Designing a minibinder against a bacterial HPt domain

The target is a bacterial protein containing an HPt (histidine phosphotransfer) domain, and the sequence used here may be just one domain of it. The binding site is a mostly helical surface where hydrophobic side chains lie among polar and positively charged ones.

Target sequence: MNLKDALELAGVDYEMTLNRFSNNAMLLERFVKKFPNDKTFEELDAAVGDKRYGDVERSAHTLKGIAANLGFQYLSDLSAEVVNLVRSDHYDKDNIGIAFSRVAEEYEKVVSCVNRLD

Starting minibinder, 93 residues: MRLSEAERRARKRREIRERIGDLFFEAFEIALELAEEALATKKLSPEKREQVNKAKSLLERILKGDPEIDEEELRELEDNPDILSKLLKVILN

The two are predicted to dock like this:
Amino acid sequence: MNLKDALELAGVDYEMTLNRFSNNAMLLERFVKKFPNDKTFEELDAAVGDKRYGDVERSAHTLKGIAANLGFQYLSDLSAEVVNLVRSDHYDKDNIGIAFSRVAEEYEKVVSCVNRLD
Amino acid sequence: MRLSEAERRARKRREIRERIGDLFFEAFEIALELAEEALATKKLSPEKREQVNKAKSLLERILKGDPEIDEEELRELEDNPDILSKLLKVILN
Repeated sequence: MNLKDALELAGVDYEMTLNRFSNNAMLLERFVKKFPNDKTFEELDAAVGDKRYGDVERSAHTLKGIAANLGFQYLSDLSAEVVNLVRSDHYDKDNIGIAFSRVAEEYEKVVSCVNRLD
Repeated sequence: MRLSEAERRARKRREIRERIGDLFFEAFEIALELAEEALATKKLSPEKREQVNKAKSLLERILKGDPEIDEEELRELEDNPDILSKLLKVILN
């Protein structure tokens, strides 16, 4: 599957995202192919499971930034929700877990789409 | 105990990488390579060459761990997703 088709399958606005990379499709593809191997999601998953909420905040914030830059906007928005919940004065552990499950579901979809690249 | 300049830079570099994440740090490494390539291979106007040199200098500060990078600047690197895009537009445009 070519880059445009794979990213559009993942819900990416391809033209806007490509413009962010100065219309250099080879450069965009290089970063998109690195995304499944980046350890930020793995670290977030572990931090949520261990209830290490400082590490949850850091990893979710990083994932939000990475996802936004690559055009995975829904994944970025879901990651931002985790950040906001952890930063609240009276966060609810069940709400953090629910927000993270949405991140995990979207992450798996995005990675499945990216893995269709040749 | 007083740290050498090299030790201070190494500590700052690790701090930056931990704060912004491995993927962004690698993205800055690639941007530096592209800036060096542009300066070496492209015909650039004097204005454009200055812009690319400024982008290169910022990337070198980040990647070599300039000890003068303070908490405010680190927060800007963490929180501003447009930094990479702006650097790439300068370098590749």

None of these binders has been made or tested, so all structures and effects on binding are predictions.

In the starting model, binder helix 2 lies against target residues including F31, K34, I66 and N69. Helix 4 reaches target H61, and helix 5 meets target R20, F21, S22 and L27. Each mutant is built from and compared with the parent sequence, meaning the best design so far. Replacements always refer to the binder.

Binder E78, in helix 4, only grazes target H61. What does removing its charge with E78Q do?

Result: The mutant is superior by the score and becomes the parent sequence. Q78 rests against target H61, which may suit a neutral amide better. Distant changes could also contribute: binder K89 and N93 gain hydrogen bonds to target N19 and S22, while helix 2 loses contact with target G65 and I66.

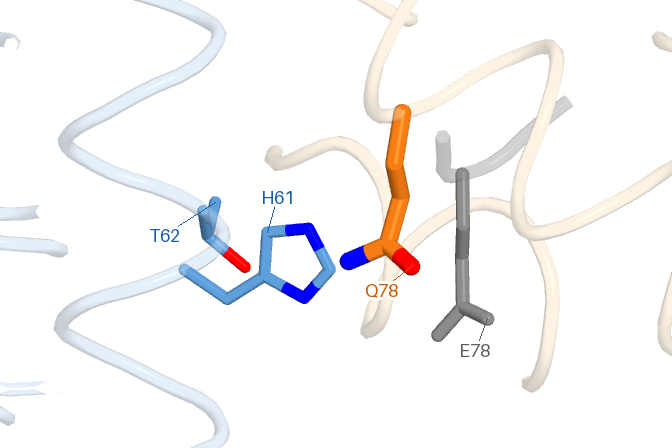
E78Q beside target H61 and T62, with the old side chain in gray, the new one in orange and target residues in blue. Each close-up shows one of several predicted models, with close polar atoms joined by dashes; the text goes by what most predictions agree on, which may be fewer bonds.

With binder Q78 now against target H61, how does the hydrophobic replacement Q78L fare?

Result: This mutant is predicted to bind more weakly, so glutamine stays. L78 finds no steady partner, although binder F24 regains target G65 and I66. The position probably benefits from glutamine's reach and polar tip.

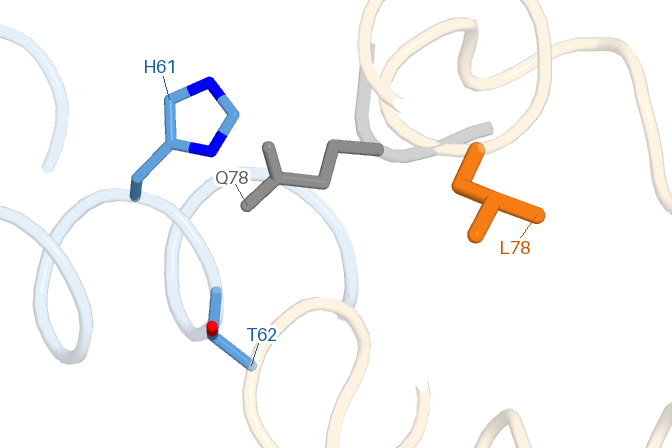
Q78L with target H61 and T62.

Binder E15, in helix 1, has no lasting contact with the target. Does E15L make a difference?

Result: The replacement is predicted to be neutral and is not kept. Binder E18 gains contact with target R58, but L15 itself stays out of the interface, which likely explains the indifference.

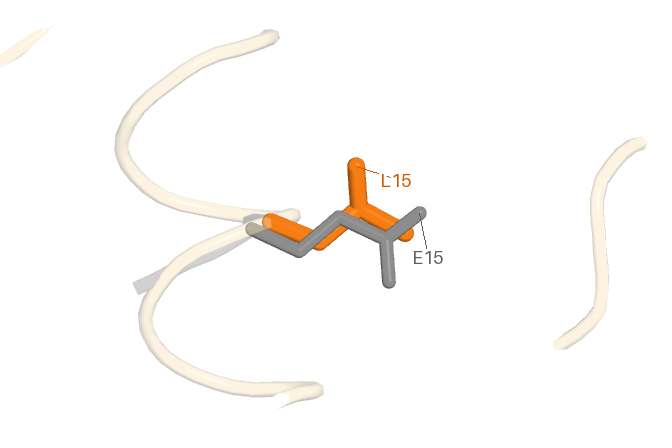
E15L, with no target residue close enough to be drawn.

In helix 2, binder L23 nestles among target F31, K34, F35 and D38, with a backbone hydrogen bond to D38. The binder's terminal N93 hydrogen-bonds to target S22. What follows from L23M/N93D?

Result: The pair is inferior by the score and is dropped. M23 extends to target I66 and L70 but loses the backbone bond, while D93 still bonds to S22. The lost bond may outweigh the wider contact, though the two replacements cannot be separated.

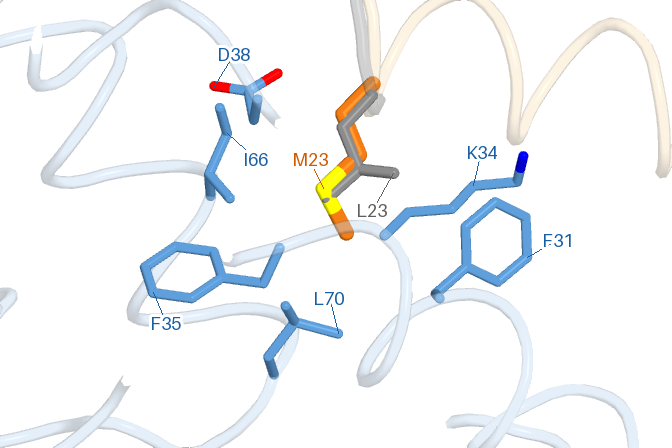
L23M among target F31, K34, F35, D38, I66 and L70.

Binder D22, in helix 2, brushes target D38, and binder D79, in helix 4, hydrogen-bonds to target H61. What happens when D22L/D79H exchanges both acids?

Result: By the model, the mutant is far less likely to bind. L22 remains peripheral, and H79 touches H61 without the hydrogen bond. Some contacts with target F35, K34 and S22 also disappear. Losing the aspartate at 79 is a plausible cause, but this pair does not isolate it.

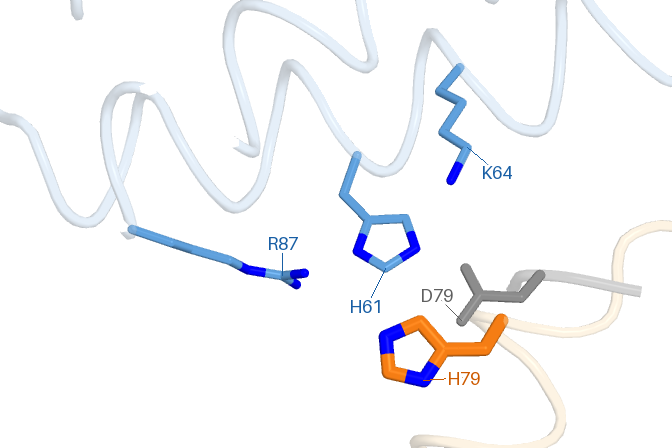
D79H with target H61, K64 and R87.

What if D79I alone replaces the binder aspartate that bonds to target H61?

Result: The change is predicted to be severely damaging, and D79 stays. Isoleucine lies against H61 but its side chain cannot hydrogen-bond, and binder N93 also loses its bond to target S22. With target K64 nearby, this spot appears to favor a negatively charged acceptor.

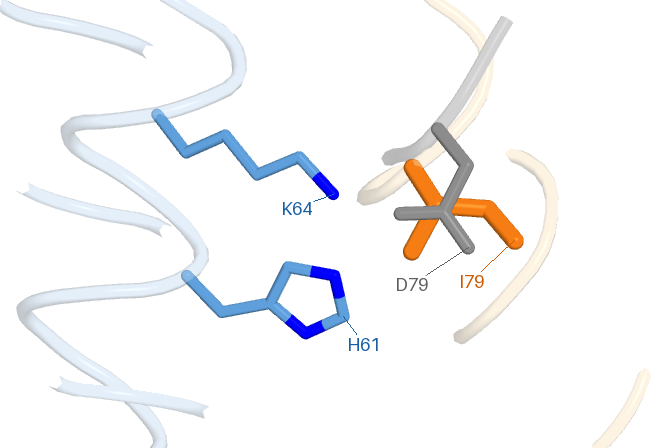
D79I with target H61 and K64.

Binder E26, in helix 2, lies along target K34 and forms a salt bridge with it. How does the smaller side chain of E26S compare?

Result: Weaker binding is predicted. Serine only skims target F31 and K34, and presumably lacks both the length and the charge to hold the lysine.

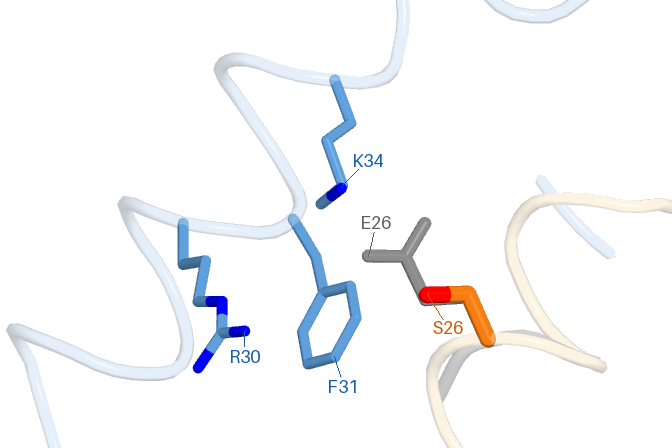
E26S near target R30, F31 and K34.

And how does E26W compare, putting a large aromatic ring in place of that salt bridge to target K34?

Result: It is far inferior by the score, so E26 stays. Tryptophan contacts target R30, F31 and K34, but the salt bridge is gone and binder I30 loses target R30. Since small and large neutral residues both fall short, charge seems to matter more here than surface covered.

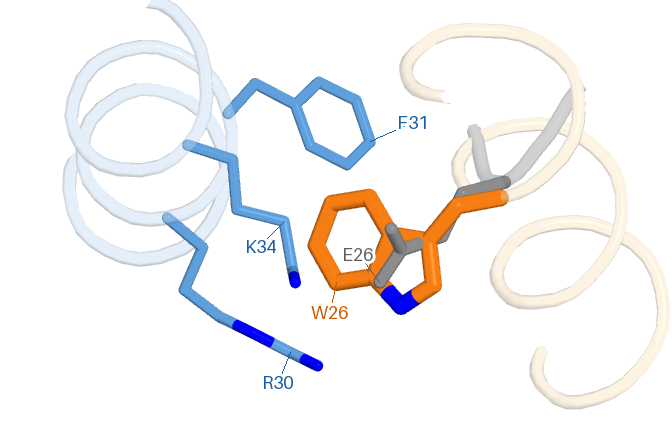
E26W near target R30, F31 and K34.

Binder I30, in helix 2, touches target R30 and F31, while binder L88, in helix 5, sits against target F21 and L27. What does I30T/L88F bring?

Result: The pair is predicted to be advantageous, and both replacements enter the parent sequence. T30 keeps F31 but gives up R30, and F88 has the same partners as leucine. The larger ring may cover that hydrophobic patch more fully, although neither replacement can be credited alone.

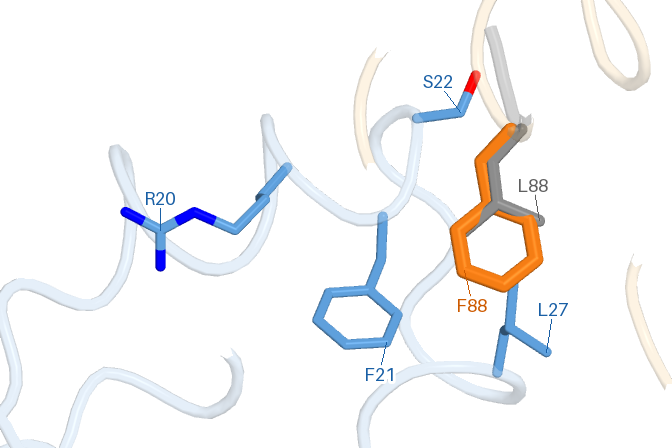
L88F with target R20, F21, S22 and L27.

Binder N93 hydrogen-bonds to target S22. Does lengthening it with N93Q matter?

Result: The score is essentially unchanged, and the parent sequence keeps N93. Glutamine bonds to the same serine, suggesting that the chain end accommodates either amide.

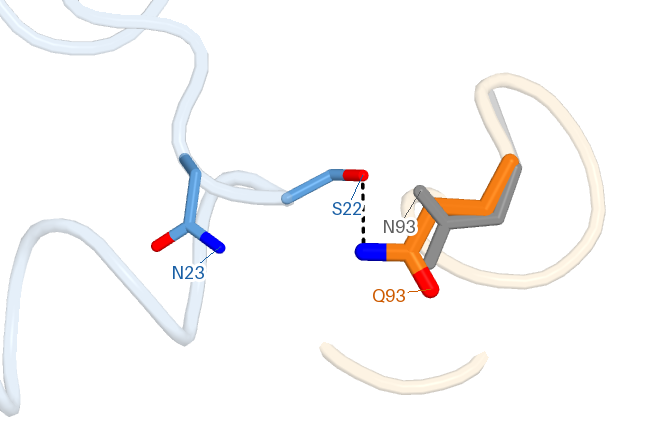
N93Q beside target S22 and N23.

Binder R19, in helix 1, makes a backbone hydrogen bond to target T62. What is the effect of R19Q?

Result: The replacement is predicted to be deleterious and is set aside. The backbone bond survives, so the local contact does not explain the outcome. Other contacts are both gained and lost, and the losses include the salt bridge that binder E26 makes with target R30 in the parent sequence.

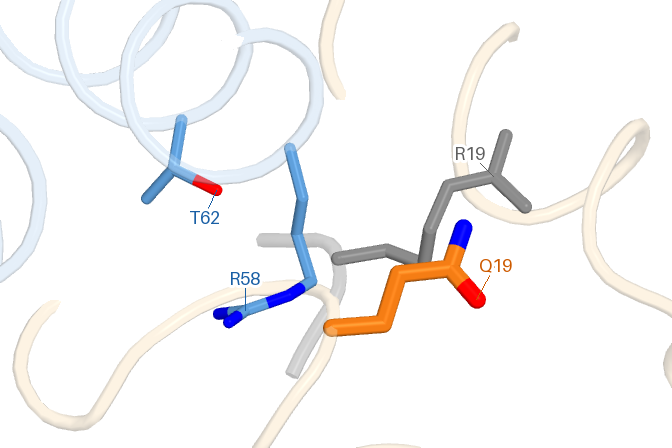
R19Q near target R58 and T62.

Binder L23 sits among target F31, K34, F35 and D38, and binder D79 now adds a salt bridge with target K64 to its bond with H61. How does L23R/D79L fare?

Result: The mutant is much less likely to bind, by the model. It cannot be placed reliably on the target, so no new contacts can be read. A charge entering a largely hydrophobic site and the removal of a paired acid could both be responsible.

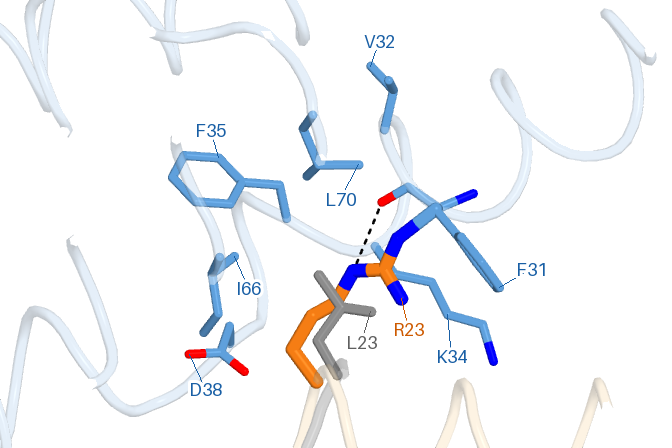
L23R with target residues including F31, K34, F35 and D38.

Binder I20, in helix 1, makes only glancing contact with target T62 and I66. What does moving its branch point with I20L do?

Result: Leucine is predicted to be tolerated, with no gain, and is not adopted. Its contacts are just as faint, so the difference in shape probably goes unfelt.

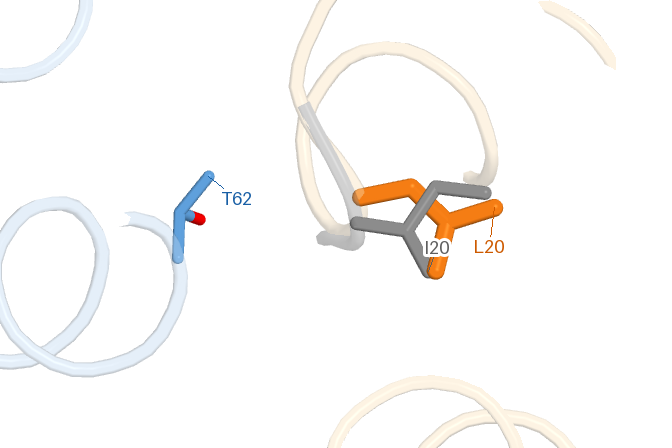
I20L beside target T62.

Binder F24, in helix 2, leans on target N69. What happens when F24M trades its ring for a flexible chain?

Result: The mutant is predicted to bind more tightly and becomes the parent sequence. M24 keeps N69 and also reaches target I66. Methionine can likely bend toward that hydrophobic side chain more easily than a rigid ring can.

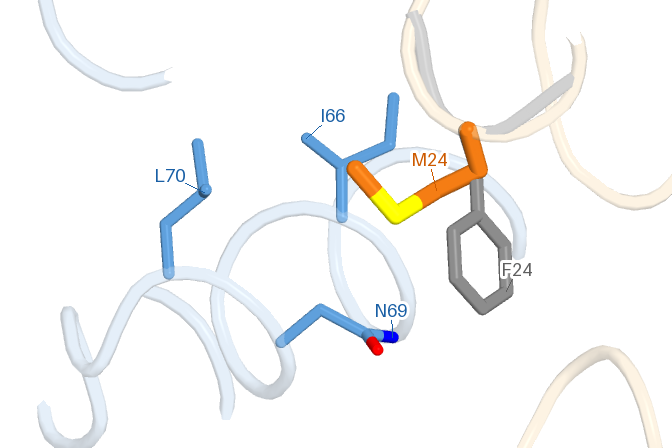
F24M with target I66, N69 and L70.

Binder R19 has its backbone bond to target T62, and binder N93 its bond to target S22. What comes of R19D/N93Q, which includes a charge reversal?

Result: The pair is about level by the score and is not carried forward. Both bonds persist, although binder E26 loses contacts with target R30, F31 and K34. A backbone bond needs no particular side chain, which may explain the tolerance but leaves the R19Q outcome unexplained.

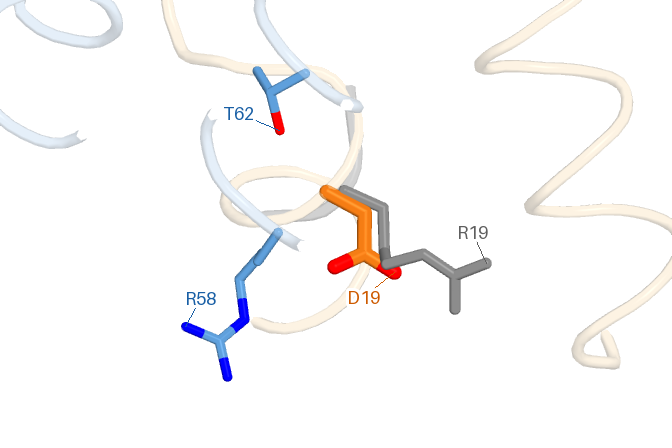
R19D near target R58 and T62.

What about R19K, which preserves the positive charge at this backbone contact with target T62?

Result: Predicted binding hardly changes, and R19 stays. Lysine retains the bond, as glutamine and aspartate do. The outcomes at this position follow no simple rule of charge.

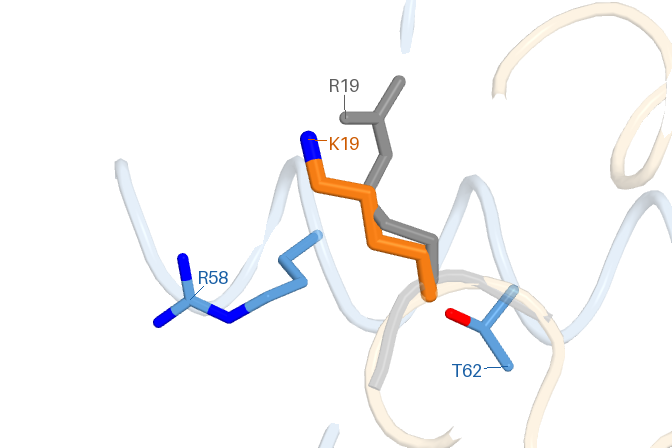
R19K near target R58 and T62.

Binder T30 touches target F31, and binder Q78 touches target H61. What if T30I/Q78E restores both starting residues?

Result: The reversion is predicted to be damaging, so T30 and Q78 remain. I30 regains target R30 and E78 still meets H61, but binder L23 and E26 lose target F31, and E26 loses its salt bridge to R30. This fits the earlier preference for glutamine at 78 and leaves the contribution of position 30 unresolved.

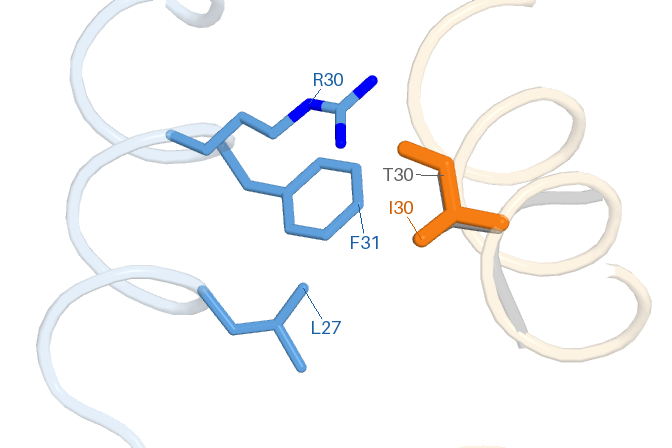
T30I with target L27, R30 and F31.

Binder L23 contacts target F31, K34, F35 and D38. How does L23D, similar in size but acidic, compare?

Result: Far weaker binding is predicted. D23 keeps K34 and the backbone bond but loses both phenylalanines, and its charge sits close to that of target D38. Binder E26 loses contacts too. Lost hydrophobic packing and charge repulsion probably act together.

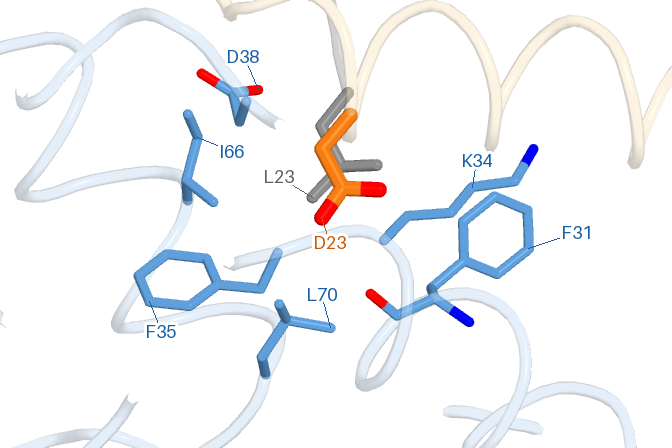
L23D among target F31, K34, F35, D38, I66 and L70.

Binder E18, in helix 1, has a backbone hydrogen bond to target T62, and binder F88 covers target F21 and L27. What does E18Y/F88Y do?

Result: The pair is predicted to be neutral and is not kept. Y18 lies against target R58 and hydrogen-bonds to it instead of T62, while Y88 retains F21 and L27. Either ring may serve at 88, unless opposing effects of the two replacements cancel.

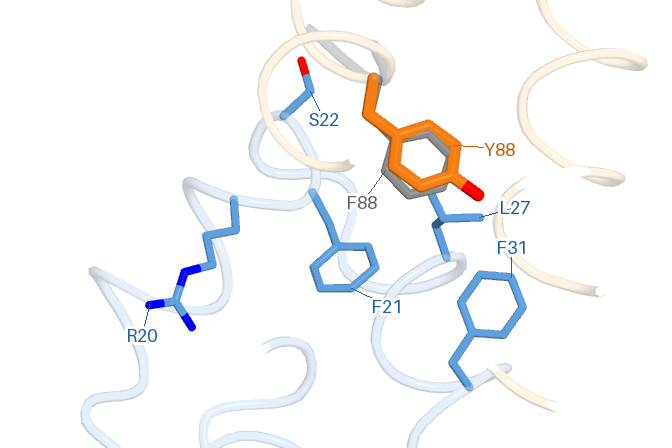
F88Y with target R20, F21, S22, L27 and F31.

The best design overall carries F24M/I30T/E78Q/L88F. It is far superior to the starting design by the score, and its interface is predicted with confidence.

Final sequence: MRLSEAERRARKRREIRERIGDLMFEAFETALELAEEALATKKLSPEKREQVNKAKSLLERILKGDPEIDEEELRELQDNPDILSKLFKVILN

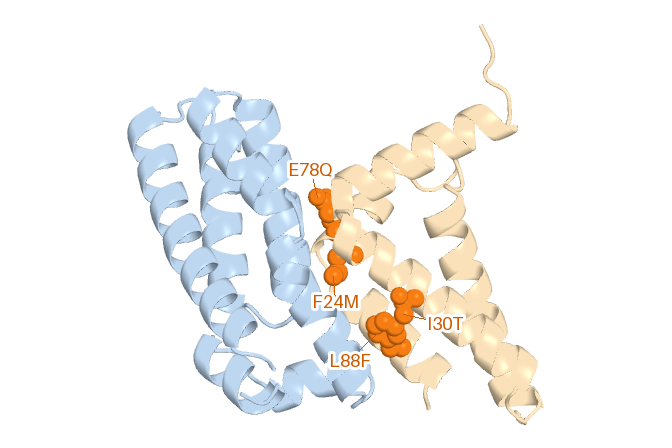
The final complex, with the target in pale blue, the binder in pale orange and side chains that differ from the start as orange spheres.

Against this target, the predictions favor hydrophobic contacts flanked by well-placed acids. On binder helix 2, that means leucine at 23 against target F31 and F35, methionine at 24 reaching target I66 and N69, and glutamate at 26 pairing with target R30 and K34. On helix 4, they favor glutamine at 78 beside target H61 and aspartate at 79 engaging target H61 and K64.

On helix 5, phenylalanine at 88 over target F21 and L27 is favored, though only as a joint change with threonine at 30 on helix 2. Binder S85, K89 and N93 add hydrogen bonds to target R20, N19 and S22, respectively, and either amide serves at 93. None of the mutants involving helix 1 offers a predicted gain.

The predictions argue against putting a charge at binder position 23, leucine at 78, or neutral residues in place of the acids at 26 and 79. A side chain that touches more of this target can still fare worse when it gives up a salt bridge or hydrogen bond.